# Mutations in an antibody Fv modelled against a pentacotripeptide-repeat region

An aspartate lies at the centre of this largely helical site, with a hydrophobic patch on one side and an acidic edge on the other. The target is the pentacotripeptide-repeat region of a PRORP domain-containing protein from the 50 kb inversion clade of plants. Structures and the effects of all mutations are computed predictions, not measurements.

Target sequence: MPRSCFWNAIIVGYVQEEEEVVAFSLFQRMNLDGVVPDEVSLASILSACGNIKVLDVGQQLHCLSVKLGLEPNLFAGSSLIDMYSKCGDIEDAQKIYSRMPERSVVSFNALIAGYAPKNIKEAISLIHEMLILGLKPSEITFVSIIDVCKGSAKVILACRSIVL

Starting antibody Fv: VH: QVQLVQSGAEVRKPGASVKVSCKASGDSFSDLRVSWVRQAPGQGLEWMGGIISLFNNANYAQAFQGRVTITANESTSTAYMELSSLRSEDTAIYYCARTQIGIEFLAYWGAGTLVTVSS VL: DIQMTQSPSTLSASIGDRVTITCRASEGIRNFLAWYQQKPGKAPKLLIYKASTLQSGAPSRFSGSGSGTDFTLTISSLQPDDFATYYCQQKNYITFTFGGGTKLEIK

The predicted pose of the binder on its target:
Amino acid sequence: MPRSCFWNAIIVGYVQEEEEVVAFSLFQRMNLDGVVPDEVSLASILSACGNIKVLDVGQQLHCLSVKLGLEPNLFAGSSLIDMYSKCGDIEDAQKIYSRMPERSVVSFNALIAGYAPKNIKEAISLIHEMLILGLKPSEITFVSIIDVCKGSAKVILACRSIVL
Amino acid sequence: QVQLVQSGAEVRKPGASVKVSCKASGDSFSDLRVSWVRQAPGQGLEWMGGIISLFNNANYAQAFQGRVTITANESTSTAYMELSSLRSEDTAIYYCARTQIGIEFLAYWGAGTLVTVSS
Amino acid sequence: DIQMTQSPSTLSASIGDRVTITCRASEGIRNFLAWYQQKPGKAPKLLIYKASTLQSGAPSRFSGSGSGTDFTLTISSLQPDDFATYYCQQKNYITFTFGGGTKLEIK
């Protein structure tokens, strides 16, 4: 039985309950007990970093992810993109996105959410890229755009034309 | 409010080692990264390295790689910096400093620890 | 390691003057730059972070500008309390680098 499954279940639970400080403490305890983090551990704790916008901790977790060979992993890599986007570091989110061997709706959604408030044109361009790759945009894909487009009929029409 | 309390002044001979401590009070979450910065008399600030106790992960400036060891004890909220193979050029004030959530730069500083290296 | 070049190394000015201190990075660092003030015998104090954001409690006469490689700290009207040494600092993921410092002296 991997000891990481036990720790992952508890850490995921506390992150889902928005108890980020507890999740960080449990992650520290796991490492002190000699249990090596995996893609589930990293994805959970990176989500916590993004939620409370602790970029410095997120950058340290990024270095750890690279050391463990997990940056290209779909779970850990998408979580890094999401963490950087939520922390307002879209440049690093973009760099990770560009290096991932596989791209998913989840990784696109994270990047689009990061771009939308800063560069709506780039966010819309990413939706076009999803379509070219044969990925189907989801409701989450458009929520980020719609929130930024509020109050402008011309921008709303541009967003709708992309869907069609 | 976070306060950083450093250990007292030290005198060492060349070739010896010195270990300086930095104890934090306040929110334990804000202790995620502790850095060490030195300043020789009349000179500028020099970042030596830092540690995130959550991962027991230390990183060092290239100039100090191999001579400095940074550790932390989370249960006592204390970080340590040990500098080995001391030379007279290592005479300096050694500061500990911490980042703050949302700022990502060194918002909290200790008062400094004078280390004097003389024969 | 990214190198930080501060200029001037020493600056003489009078109370009421507008003072400008510059910092140049050896490569692009976006807005990951901070400014610190240090008075003799004291620890440095954070003034500006993320290139232009004023730290809580810092006087509004201080401002920061720039991005990429070229950064500026400006004091709009110099006060007696502002005579100190100023350092810029960059952040590159997990590492920090300080500039050489600018000593601001009374003319």

Numbering is sequential along each chain. Antibody residues are marked heavy or light, and unmarked residues belong to the target.

In the starting model, heavy R33 and light K91 form salt bridges with the central aspartate, D56. CDR-H1 and CDR-H2 cover the patch around F24, V57 and L61, while light R30 pairs with the acidic D89, E91 and D92. Each variant is built on, and compared with, the current lead, which is initially this design.

## 1. Heavy D31V

Heavy D31V, in CDR-H1, is predicted to improve binding. The aspartate has no stable contact with the target, whereas valine rests against F24 and V57. Replacing a charge with a small nonpolar group probably suits this patch, since burying a carboxylate means stripping away its water. Other contacts shift: heavy I52 moves from Q60 to D56, light Y93 reaches C63, and heavy F29 and heavy F55 leave F24 and F27, respectively. This variant becomes the current lead.

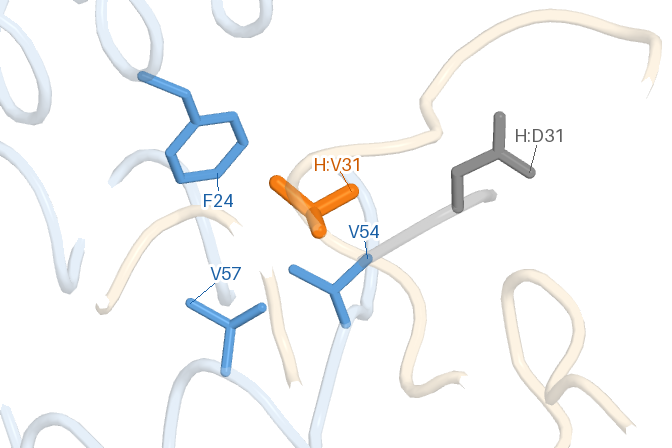
Heavy D31V near F24, V54 and V57, with the old binder laid onto the new pose; in the close-ups, old side chains are gray, new ones orange and target residues blue. Here and below, any dashes link polar atoms that lie close in one sampled model; the discussion ignores those that don't recur across predictions.

## 2. Light F32Y

With light F32Y in CDR-L1, predicted binding is essentially unchanged. Phenylalanine only grazes L55, Q59, D89 and D92. Tyrosine sits against L55 and D89 and hydrogen-bonds to D89, while light Y93 gains a hydrogen bond to D92. These bonds may merely replace ones the polar groups would make with water. The mutation is not kept.

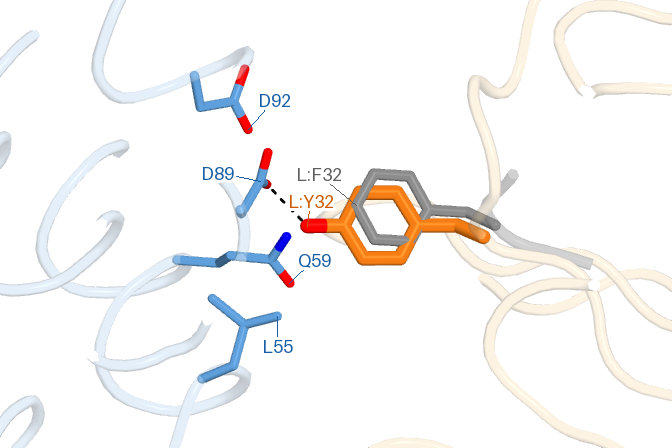
Light F32Y with L55, Q59, D89 and D92.

## 3. Heavy I52M and heavy L54F

The CDR-H2 pair heavy I52M and heavy L54F is predicted to impair binding. Methionine touches D56 and V57, as isoleucine does. Phenylalanine keeps the leucine's contacts with F24, F27 and Q28, and adds V57 and a backbone hydrogen bond to Q28. The contacts do not explain the decline, and neither mutation can be singled out. Both are dropped.

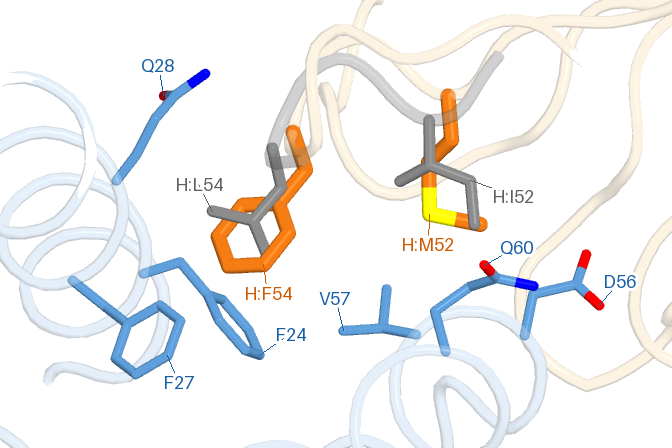
Heavy L54F and heavy I52M among F24, F27, Q28, D56, V57 and Q60.

## 4. Heavy E104R

Predicted affinity is far lower with heavy E104R, in CDR-H3. The glutamate lies against L55, but the arginine variant has no reliable pose, so its contacts cannot be read. A positive charge might seem attractive near D56, yet heavy R33 and light K91 already pair with that residue. Another long, basic side chain may crowd or repel them. Glutamate stays.

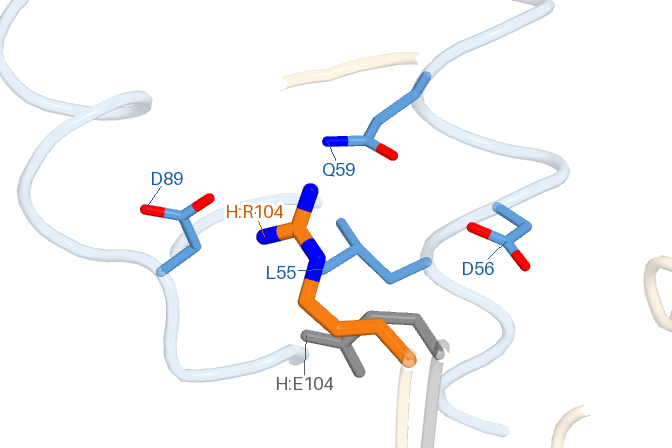
Heavy E104R with L55, D56, Q59 and D89.

## 5. Heavy E104I and light Y93R

Combining heavy E104I with light Y93R, in CDR-L3, reduces predicted binding. Isoleucine preserves the contact with L55 and also reaches D56. In the current lead, light Y93 lies along Q59, H62 and C63 and makes a backbone hydrogen bond to Q60, whereas arginine finds no lasting partner. Losing the ring's packing is a plausible cause, although removing the glutamate may also matter. Neither mutation is retained.

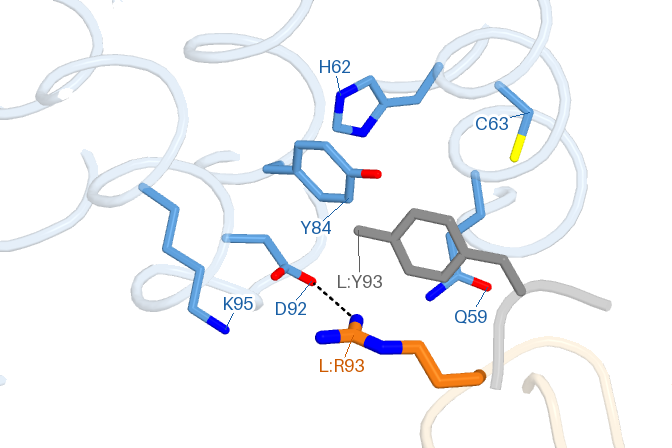
Light Y93R with Q59, H62, C63, Y84, D92 and K95.

## 6. Heavy L54Y

On its own, heavy L54Y is predicted to be damaging. Tyrosine keeps contact with F24 and Q28, hydrogen-bonds to the F24 backbone and bonds to Q28 through its own backbone, but it loses the leucine's contact with F27. Also lost are the hydrogen bonds from heavy S53 to Q28 and from light K91 to Q59, along with the contact between light Y93 and C63. The larger ring may unsettle the fit of both chains. Leucine remains.

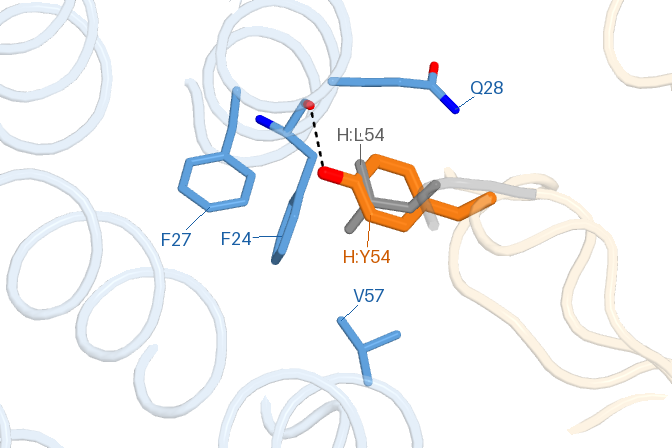
Heavy L54Y beside F24, F27, Q28 and V57.

## 7. Heavy L54Q

Heavy L54Q sharply lowers predicted affinity. The leucine's packing against F24, F27 and Q28 gives way to a complex that cannot be placed with confidence. Glutamine is close to leucine in size but ends in a polar amide, which suggests that this position needs hydrophobic character as well as a suitable shape. The current lead stands.

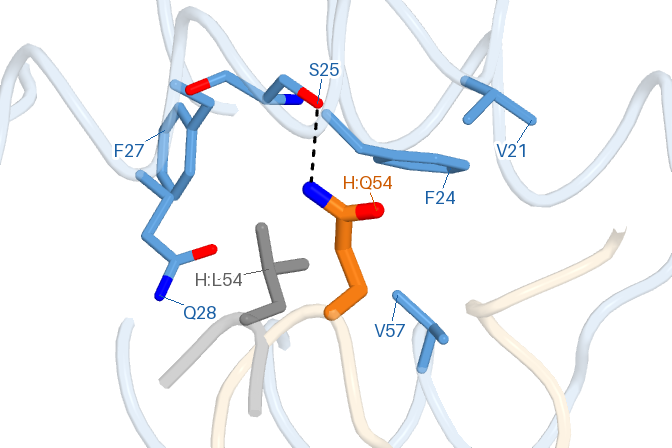
Heavy L54Q with V21, F24, S25, F27, Q28 and V57.

## 8. Heavy L54Y and heavy F55Y

When heavy L54Y is paired with heavy F55Y, predicted binding is greatly reduced. No dependable pose emerges. In the current lead, heavy L54 covers F24, F27 and Q28, and heavy F55 covers V57, Q60 and L61. The drop exceeds that for heavy L54Y alone, so the second hydroxyl probably adds a penalty on this largely nonpolar surface, at least in this combination. The pair is discarded.

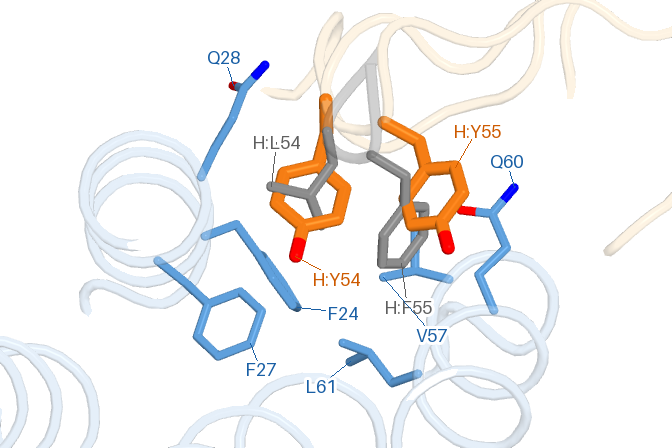
Heavy L54Y and heavy F55Y with F24, F27, Q28, V57, Q60 and L61.

## 9. Heavy V31T and light Y93L

Together, heavy V31T and light Y93L are predicted to impair binding. Threonine contacts F24 and V57 as valine does, but brings a hydroxyl to a hydrophobic spot. Leucine keeps the tyrosine's contact with Q59 and its backbone bond to Q60, while giving up H62 and C63. Either change could be responsible, and a new contact between heavy L54 and V57 does not compensate. Neither is carried forward.

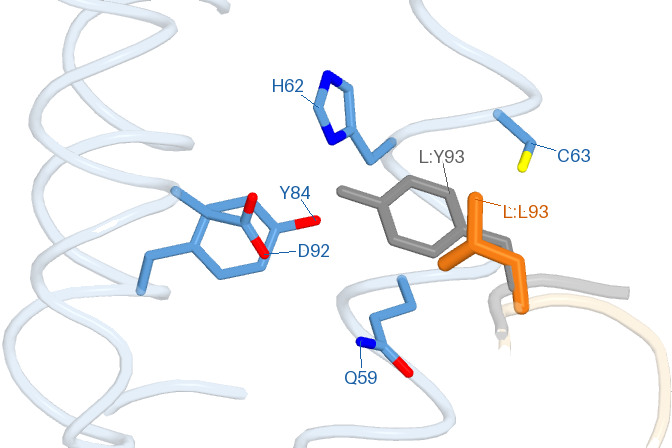
Light Y93L with Q59, H62, C63, Y84 and D92.

## 10. Heavy G102V and light Y93L

Predicted affinity is lower when heavy G102V, in CDR-H3, accompanies light Y93L. Glycine scarcely reaches K53, whereas valine rests on it and forms a backbone-to-backbone hydrogen bond, and heavy I101 settles against V54. However, light L93 again misses H62 and C63, and light K91 loses both its salt bridge to D56 and its hydrogen bond to Q59. Those losses may outweigh the gains. The leucine is common to this variant and the previous one, which casts suspicion on it without isolating its effect. The current lead is kept.

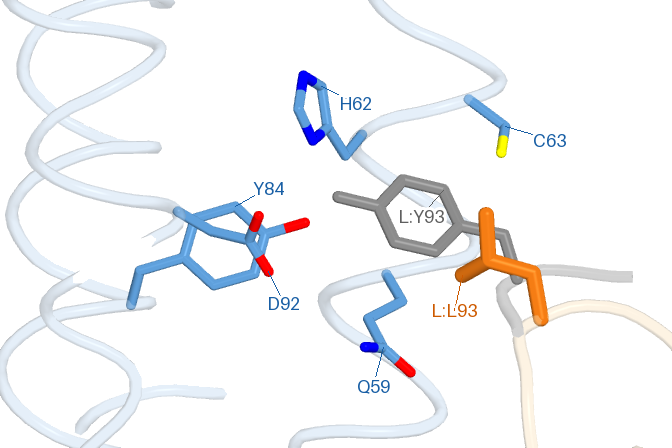
Light Y93L shown against Q59, H62, C63, Y84 and D92.

## 11. Heavy I101F and light Y93F

The combination of heavy I101F, in CDR-H3, and light Y93F is predicted to be advantageous. Isoleucine only brushes I52, K53 and V54 of the target, while the larger phenylalanine packs against I52 and V54. Light F93 retains Q59 but not the tyrosine's other contacts, and the hydrogen bonds from heavy S53 to Q28 and light K91 to Q59 disappear. Better hydrophobic coverage by CDR-H3 is a plausible explanation, though the two effects cannot be separated. Both mutations enter the current lead.

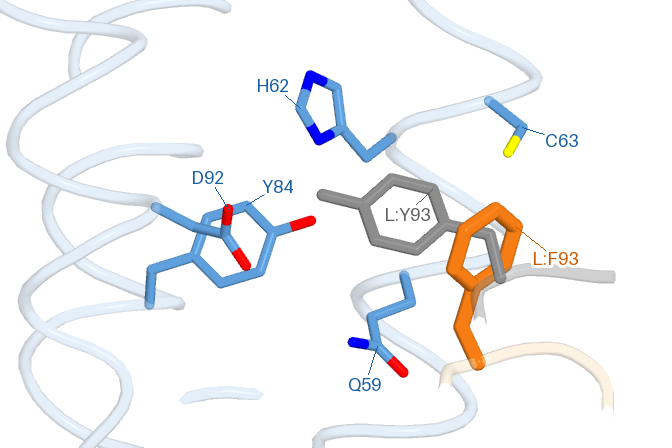
Light Y93F with Q59, H62, C63, Y84 and D92.

## 12. Heavy V31E and heavy Q100V

Heavy V31E with heavy Q100V, in CDR-H3, is predicted to be severely damaging. The variant lacks a trustworthy pose. Heavy Q100 has only marginal contact with K53, whereas heavy V31 sits on F24 and V57. Returning a negative charge to that patch is the likelier cause, in line with the earlier gain from removing aspartate, but heavy Q100V may contribute. Both are dropped.

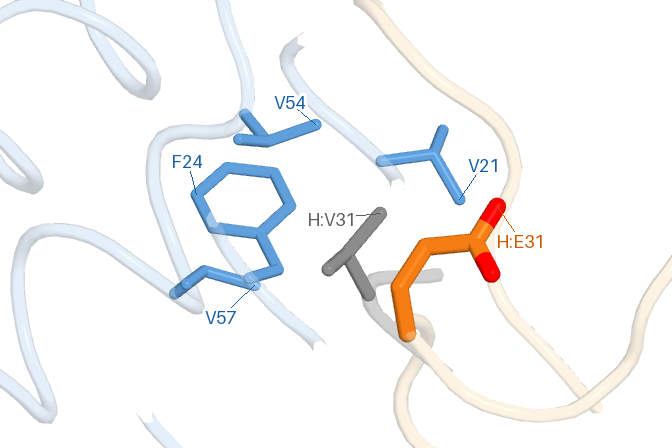
Heavy V31E with V21, F24, V54 and V57.

## 13. Heavy S30K and light I94L

Predicted binding is improved by heavy S30K, in CDR-H1, together with light I94L, in CDR-L3. Neither original residue holds a persistent contact in the current lead. Lysine lies across F24 and S25 and hydrogen-bonds to Q28, a good match for its long aliphatic stem and polar tip. Leucine, which branches farther from the backbone than isoleucine, reaches D56, Q59 and Q60. Heavy I52 also gains V57 and Q60, and heavy S53 recovers its backbone bond to Q28. The credit belongs to the pair, and this variant becomes the current lead.

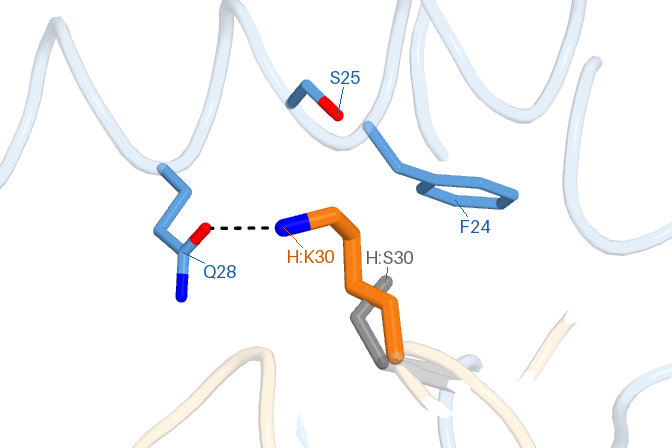
Heavy S30K beside F24, S25 and Q28.

## 14. Light K91F and light F93S

The CDR-L3 mutations light K91F and light F93S cause a large fall in predicted affinity. The resulting pose is too uncertain to interpret. Phenylalanine cannot reproduce the lysine's salt bridge to D56 or its hydrogen bond to Q59, and serine is probably too small to replace the ring that now covers Q59 and C63. Either loss could be decisive, and neither mutation is kept.

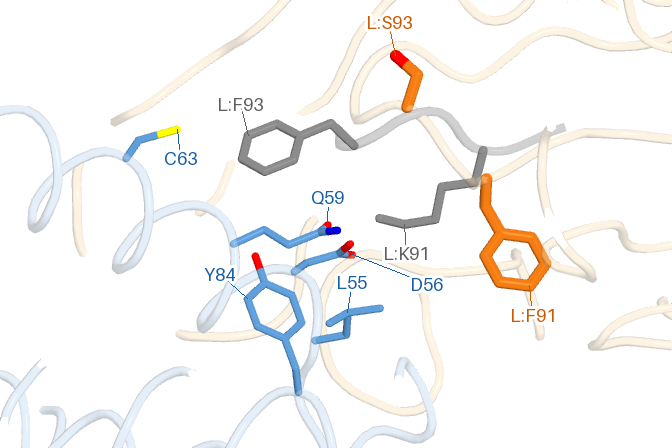
Light K91F and light F93S with L55, D56, Q59, C63 and Y84, with the variant laid onto the earlier design's pose.

## 15. Light R30W and light F32Y

In CDR-L1, light R30W plus light F32Y reduces predicted binding. Tryptophan contacts D89 and E91 and hydrogen-bonds to E91, but forfeits the arginine's salt bridges to D89 and D92. Tyrosine keeps the phenylalanine's packing on L55 and D89 and adds hydrogen bonds to Q59 and D89. Elsewhere, light F93 reaches H62, while light L94 loses D56 and Q60. Because light F32Y alone was tolerated in an earlier lead, the lost positive charge is the more likely cause. The current lead stands.

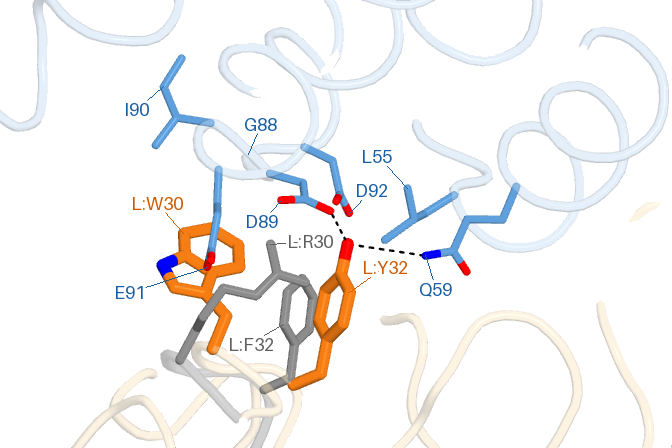
Light R30W and light F32Y with L55, Q59, G88, D89, I90, E91 and D92.

## 16. Heavy L54V and heavy E104W

Heavy L54V combined with heavy E104W is predicted to impair binding. The shorter valine still touches F24 but loses the leucine's packing and backbone bond with Q28. Tryptophan extends beyond the glutamate's contact with L55 to G88 and D89, and hydrogen-bonds to the C87 backbone. Meanwhile, heavy K30 abandons F24, S25 and Q28 for V21, and heavy F55 picks up F27. A looser hold around Q28 may explain the result, although either mutation could produce it. Neither is adopted.

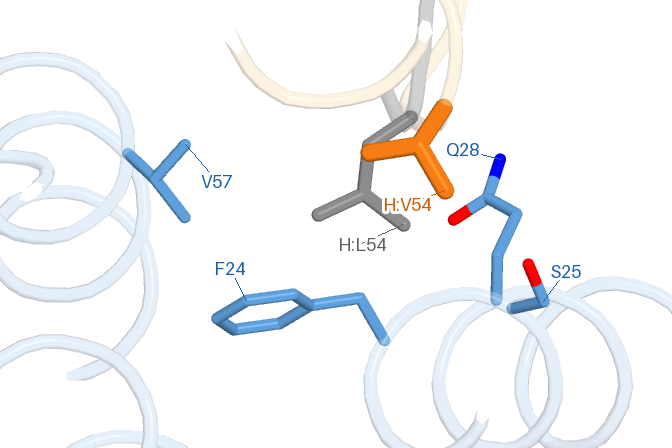
Heavy L54V with F24, S25, Q28 and V57.

## The final design

The best design overall is variant 13, which carries heavy S30K, heavy D31V, heavy I101F, light Y93F and light I94L. Its predicted binding is greatly improved over the start, and its interface is modelled with confidence.

Final sequence: VH: QVQLVQSGAEVRKPGASVKVSCKASGDSFKVLRVSWVRQAPGQGLEWMGGIISLFNNANYAQAFQGRVTITANESTSTAYMELSSLRSEDTAIYYCARTQFGIEFLAYWGAGTLVTVSS VL: DIQMTQSPSTLSASIGDRVTITCRASEGIRNFLAWYQQKPGKAPKLLIYKASTLQSGAPSRFSGSGSGTDFTLTISSLQPDDFATYYCQQKNFLTFTFGGGTKLEIK

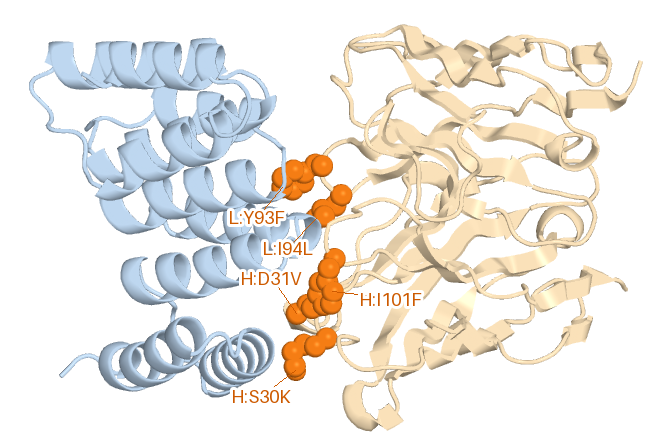
The final complex, with the target pale blue, the binder pale orange and side chains that differ from the start as orange spheres.

## What the predictions favor

The predictions favor nonpolar side chains of well-matched size on the patch formed by F24, V57 and L61: valine at heavy 31, isoleucine at heavy 52, leucine at heavy 54 and phenylalanine at heavy 55. Heavy 54 appears especially selective, as every variant that replaces its leucine has lower predicted affinity. At the rim, Q28 takes hydrogen bonds from heavy K30, the CDR-H2 backbone and the framework residue heavy E74.

The acidic residues are best met by positive charges, with heavy R33 and light K91 at D56 and light R30 at D89 and D92. Phenylalanine at heavy 101 covers the target's I52 and V54, while an aromatic ring at light 93 and leucine at light 94 cover the helix from D56 to C63. Support for these three choices, and for heavy K30, comes from paired mutations.

Changes to avoid include acidic residues at heavy 31, polar or bulkier residues at heavy 54, arginine in place of heavy E104 and, on paired evidence, aromatic replacements for light R30 or light K91. Extra contacts or hydrogen bonds do not by themselves improve predicted binding, particularly when established packing or salt bridges are lost in exchange.